Interviewer: The target is a bacterial DUF4399 domain-containing protein.

Target sequence: MKLLILIMIALSVTAQANASSCEKAELFFEYPNNGFVSEGSKFKVIFGSKNISINPAGVIVDDDIEECMVSGHHHLIINDEYDVNNSKDMPIPYGKNILHFGGGQTEAELSLPPGKYSLQLALGDYEHKPVKPIGSTNNYKPITSDKIYIEVSEGA

Starting minibinder sequence: PLSYREIIMIYESAAEKLPKDEFVKFAELVKKYIKENWDSYSEDAREQFPYMIAEVFELKMAEN

Designer: All structures and binding changes here are computed predictions, with nothing measured in the lab.

Interviewer: The first trial is M52->Y, in the binder's helix 3. What happens?

Designer: M52 rests against the target's Y94. The mutation is computed to be strongly unfavorable, and no reliable bound arrangement emerges. A flexible methionine may fit beside that ring in a way that a broad, rigid tyrosine cannot. The starting design remains the parent, the best design so far, on which the next mutation is made.

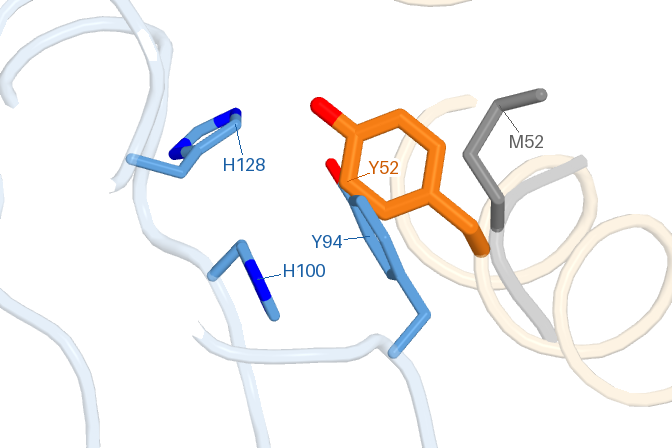
M52->Y laid onto the parent's pose near target Y94, H100 and H128, with the old side chain gray, the new one orange and target residues blue. The close-ups each come from a single predicted structure, whose polar contacts are dashed; the description keeps to bonds found in a majority of the models.

Interviewer: What about E55->L, on the same helix?

Designer: E55 touches target Y94 and L99 and hydrogen-bonds to the backbone of H100. The leucine variant is predicted to bind far worse and is dropped. Its placement is uncertain, but leucine's side chain cannot form hydrogen bonds, and it probably offers too little packing in return.

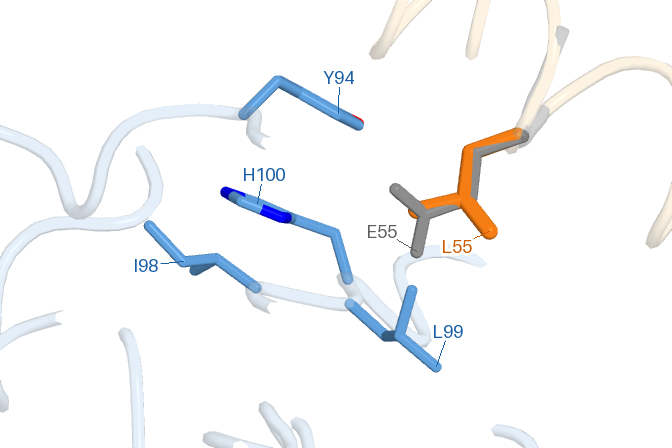
E55->L laid onto the parent's pose, with target Y94, I98, L99 and H100.

Interviewer: How does Y51->S fare?

Designer: Y51, also in helix 3, lies along the target loop formed by Y94, G95 and K96. Serine is expected to reduce affinity sharply, so tyrosine stays. The prediction settles on no dependable complex, perhaps because serine is too short to cover that loop.

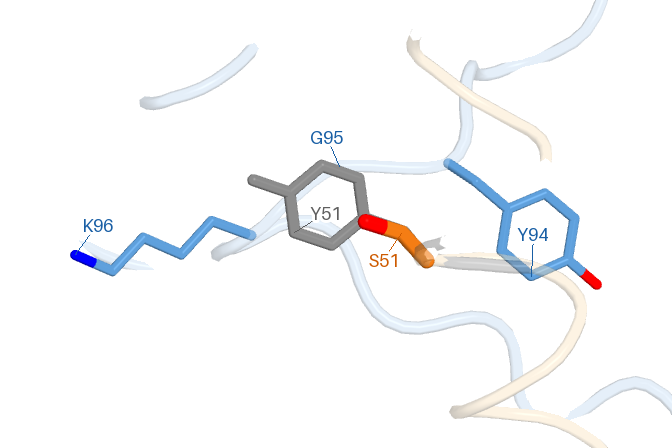
Y51->S overlaid on the parent's pose, beside target Y94, G95 and K96.

Interviewer: And V56->A?

Designer: V56 is another helix 3 residue in contact with target Y94. Alanine is predicted to diminish binding and is not kept. There is no trustworthy pose to inspect, though trimming valine's methyl groups would plausibly leave a gap next to the ring.

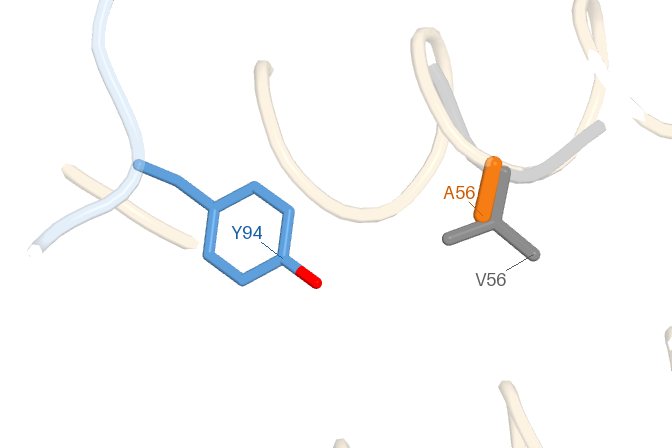
V56->A beside target Y94.

Interviewer: What does Q48->S do?

Designer: From earlier in helix 3, Q48 leans on target P93 and Y94 and hydrogen-bonds to the Y94 backbone. The mutation is predicted to destabilize the complex, leaving the parent unchanged. The new contacts are unclear. Serine is still polar, but it likely cannot reach the backbone that the longer glutamine does.

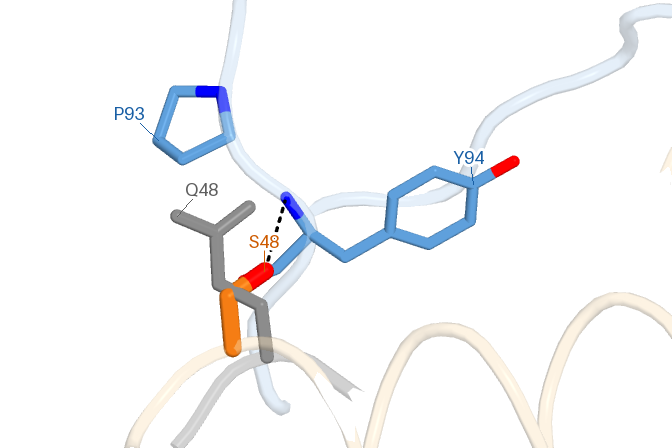
Q48->S with target P93 and Y94.

Interviewer: Back at binder position 52, how does M52->I compare?

Designer: It replaces the methionine lying against target Y94, and the variant is predicted to bind much worse, with no well-defined docking. Isoleucine is hydrophobic and similar in size, but it branches close to the backbone. Taken with the tyrosine result, this suggests that the spot needs methionine's slender, adaptable shape. M52 stays.

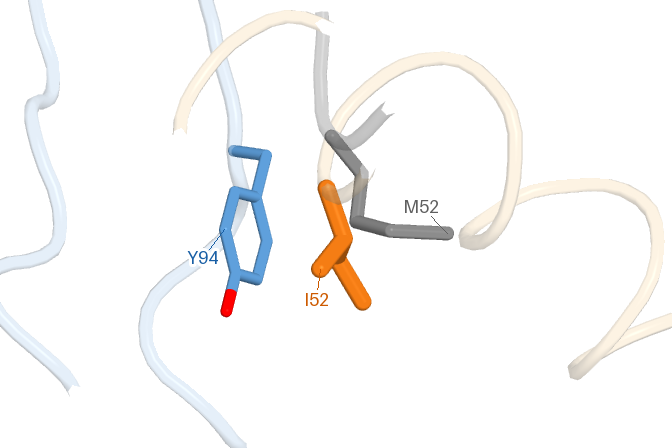
M52->I next to target Y94.

Interviewer: What comes of L59->F?

Designer: L59, toward the end of helix 3, meets target F101. The mutation is computed to be about neutral, so the parent keeps leucine. Phenylalanine touches the same F101, and its ring apparently adds little to the hydrophobic contact that leucine already supplies.

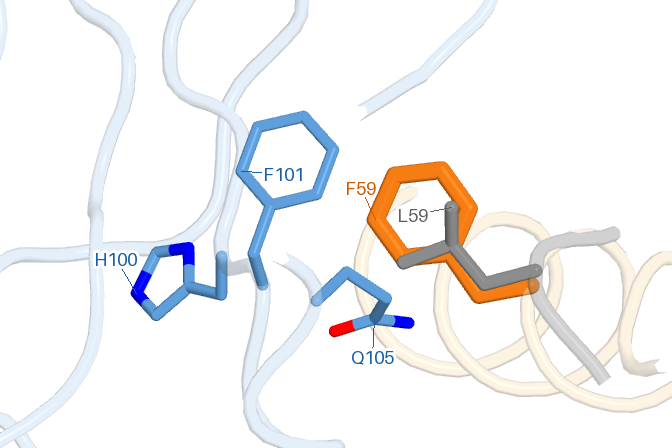
L59->F with target H100, F101 and Q105.

Interviewer: Over in the binder's helix 1, what about I8->V?

Designer: I8 also sits against target Y94. Valine is expected to enhance affinity, and this variant becomes the parent. The shorter side chain only grazes Y94, so the contacts do not explain the gain. One possibility is that it eases crowding around the ring.

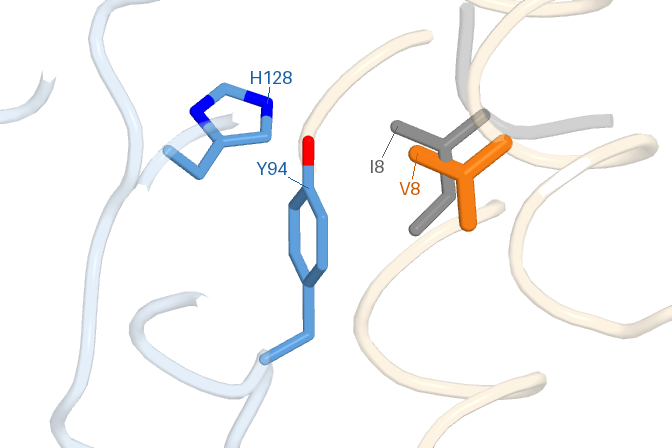
I8->V near target Y94 and H128.

Interviewer: With V8 in place, what is the effect of E12->H?

Designer: E12, in helix 1, hydrogen-bonds to target Y94 and H128 and also rests against H128. Histidine is predicted to destabilize the complex severely, and the binder can no longer be placed with confidence. Glutamate's carboxylate is a good acceptor for a tyrosine hydroxyl and a histidine NH, and an imidazole probably cannot bridge them in the same way. E12 is retained.

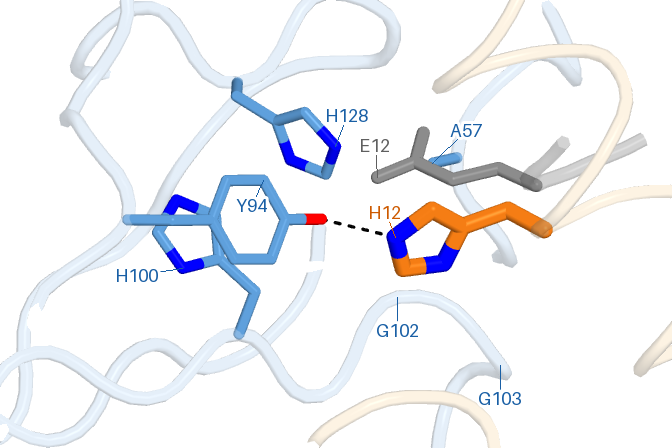
E12->H among target A57, Y94, H100 and H128.

Interviewer: How does Y51->L turn out?

Designer: The parent's tyrosine spans target Y94, G95 and K96. Leucine is computed to be highly unfavorable and is set aside. No convincing pose results, but the outcome suggests that hydrophobic character alone is insufficient here, and that the loop suits a long, flat side chain.

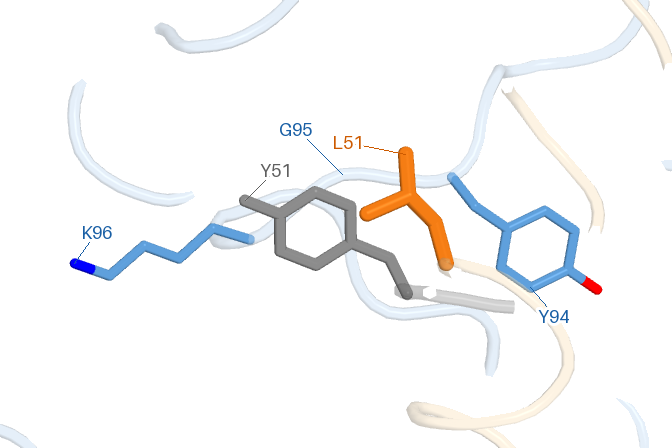
Y51->L with target Y94, G95 and K96.

Interviewer: And Y51->G?

Designer: This removes the side chain lying over target Y94 through K96. It is predicted to diminish binding greatly, and the bound geometry is unresolved. Glycine can also loosen a helix, but since serine and leucine fare badly too, losing the tyrosine is the simplest shared explanation. Y51 stays.

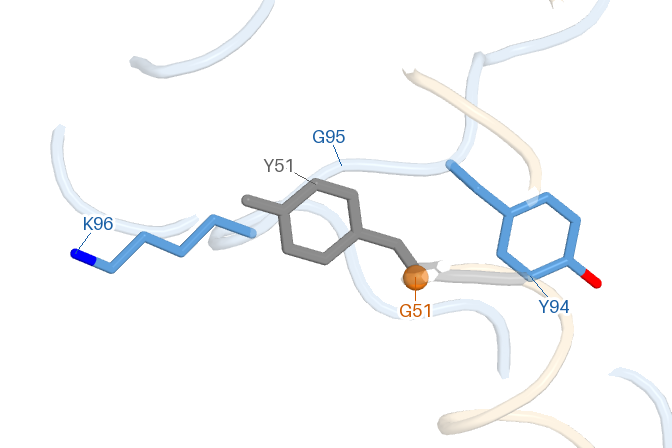
Y51->G superimposed on the parent's pose, with target Y94, G95 and K96.

Interviewer: What happens with E55->F?

Designer: In the current parent, E55 contacts target Y94 and L99, without the earlier hydrogen bond to H100. The variant is predicted to bind about equally well and is not adopted. Phenylalanine gives up Y94 and lies against target L99, H100 and F101. That broader packing may compensate for the missing polar group in a way leucine's does not, although leucine's trial has a different parent.

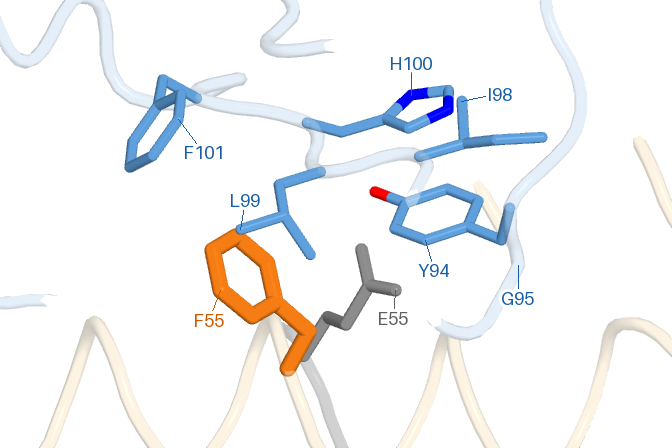
E55->F amid target Y94, L99, H100 and F101.

Interviewer: How does L59->F behave on the parent that carries V8?

Designer: L59 still touches target F101, and affinity is again expected to be essentially unchanged. Phenylalanine keeps that same partner, which suggests that either hydrophobic side chain can serve. Leucine carries on.

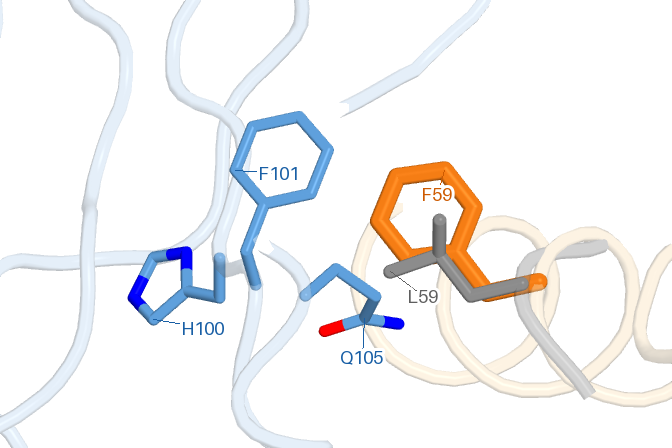
L59->F alongside target H100, F101 and Q105.

Interviewer: What about E55->V?

Designer: Replacing the glutamate that meets target Y94 and L99 is expected to reduce affinity drastically, so the parent stands. The prediction gives no firm placement. Valine presumably shares leucine's problem, having neither a polar tip nor the wide face of phenylalanine, and it is also a poorer helix former.

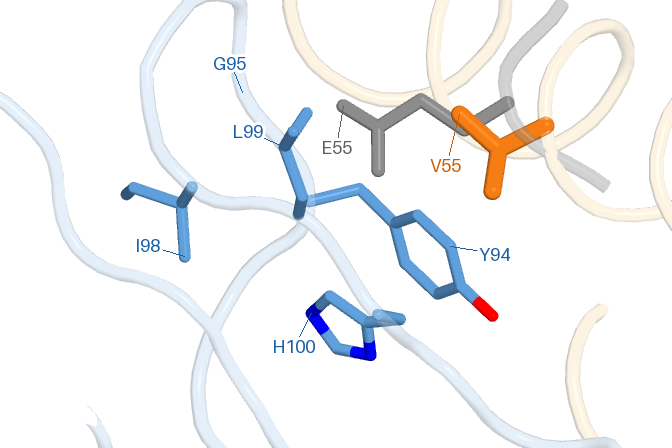
E55->V with target Y94, G95, I98, L99 and H100.

Interviewer: Returning to helix 1, what does E16->R do?

Designer: E16 rests on target P56. Arginine is predicted to boost binding greatly, and it joins V8 in the new parent. It keeps the P56 contact and adds a hydrogen bond to the backbone of target A57. Arginine is long and can donate to a backbone carbonyl, which a charged glutamate cannot. That likely helps, though the charge reversal could contribute as well.

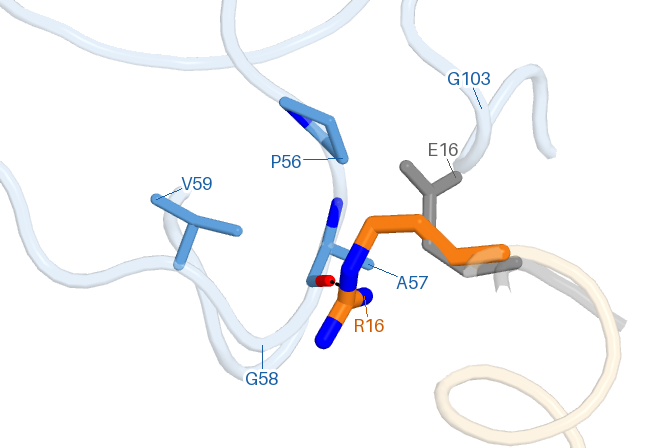
E16->R near target P56, A57, G58 and V59.

Interviewer: On that parent, how does E55->Q fare?

Designer: Here E55 touches target Y94 and L99 and once more hydrogen-bonds to the H100 backbone. Glutamine is predicted to stabilize the complex and is carried forward. It preserves the packing while hydrogen-bonding to the backbones of target G95, I98 and H100. Its amide has much the same reach as the carboxylate but can both donate and accept, which probably matches the backbone groups along this strand and the adjoining loop better.

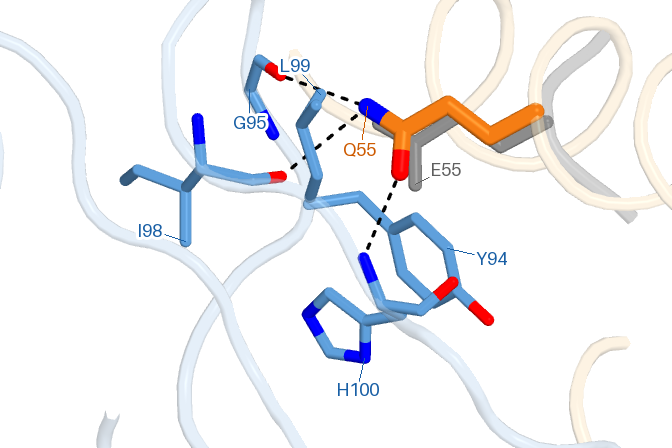
E55->Q with target Y94, G95, I98, L99 and H100.

Interviewer: What is the result of V56->Y?

Designer: V56 sits against target Y94. Tyrosine is computed to be very unfavorable, so valine stays. The new ring touches target Y94 and G102. Meanwhile the binder's V8 gains contact with Y94 and its Q55 loses it, hinting that the bulk shifts the fit around that ring. Given the alanine result, the space seems suited to a side chain of intermediate size.

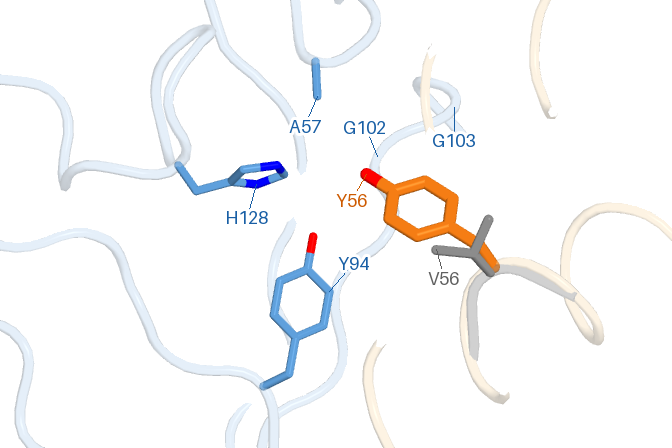
V56->Y among target A57, Y94, G102, G103 and H128.

Interviewer: And Q55->H?

Designer: Q55 lies against target Y94 and L99 and bonds to the backbones of G95, I98 and H100. The histidine variant is predicted to bind worse and is not kept. The packing at this position survives, but those hydrogen bonds vanish, probably because the ring cannot place its polar atoms where the amide does. Elsewhere, binder R5 loses a hydrogen bond to the target's E127 backbone and comes near the target's K129, another positive charge. Binder L59 also parts from target Q105.

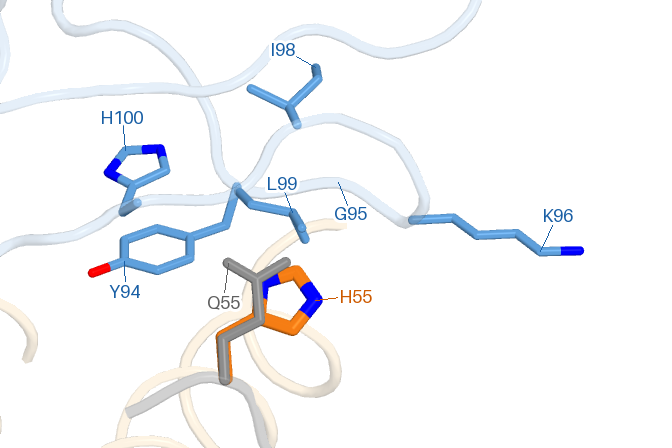
Q55->H beside target Y94, G95, I98, L99 and H100.

Interviewer: Which design comes out best overall?

Designer: The one carrying I8->V, E16->R and E55->Q. It is predicted to bind far better than the starting design, with a confidently modelled interface.

Its sequence: PLSYREIVMIYESAARKLPKDEFVKFAELVKKYIKENWDSYSEDAREQFPYMIAQVFELKMAEN

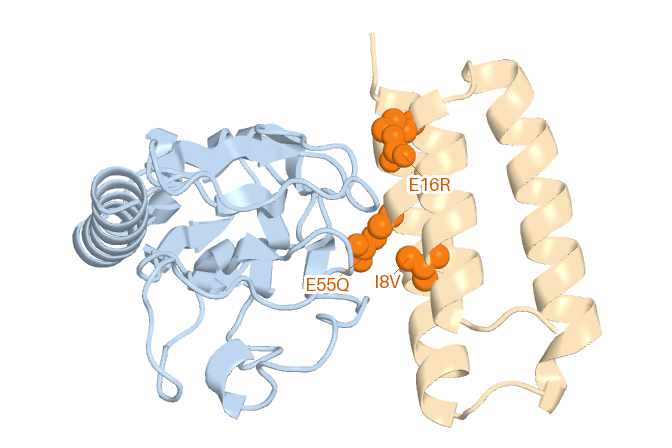
The whole final complex, with the target pale blue, the binder pale orange and the side chains changed by I8->V, E16->R and E55->Q as orange spheres.

Interviewer: So what does this target want from a binder?

Designer: The predictions favor a close fit around the target's Y94 and its loop. On the binder, that means a flexible methionine at 52, a compact valine at 56 and a tyrosine at 51 lying along Y94 through K96. At position 8, valine is preferred to isoleucine even though it makes less contact.

They also favor polar side chains with the right reach, many of them aimed at the target's backbone. Glutamine at 48 bonds to the backbone of Y94, and glutamine at 55 to that of G95, I98 and H100. Arginine at 16 reaches the A57 backbone while lying against P56 and V59, and glutamate at 12 bridges Y94 and H128. Position 59 accepts leucine or phenylalanine against target F101. Binder R5 contacts target P91 and E127, though no trial tests its importance.

The predictions argue against giving up the tyrosine at 51, putting a branched or bulky residue at 52, shrinking or greatly enlarging 56, and shortening 48. They also disfavor histidine in place of E12 or Q55, and aliphatic side chains such as leucine and valine at 55.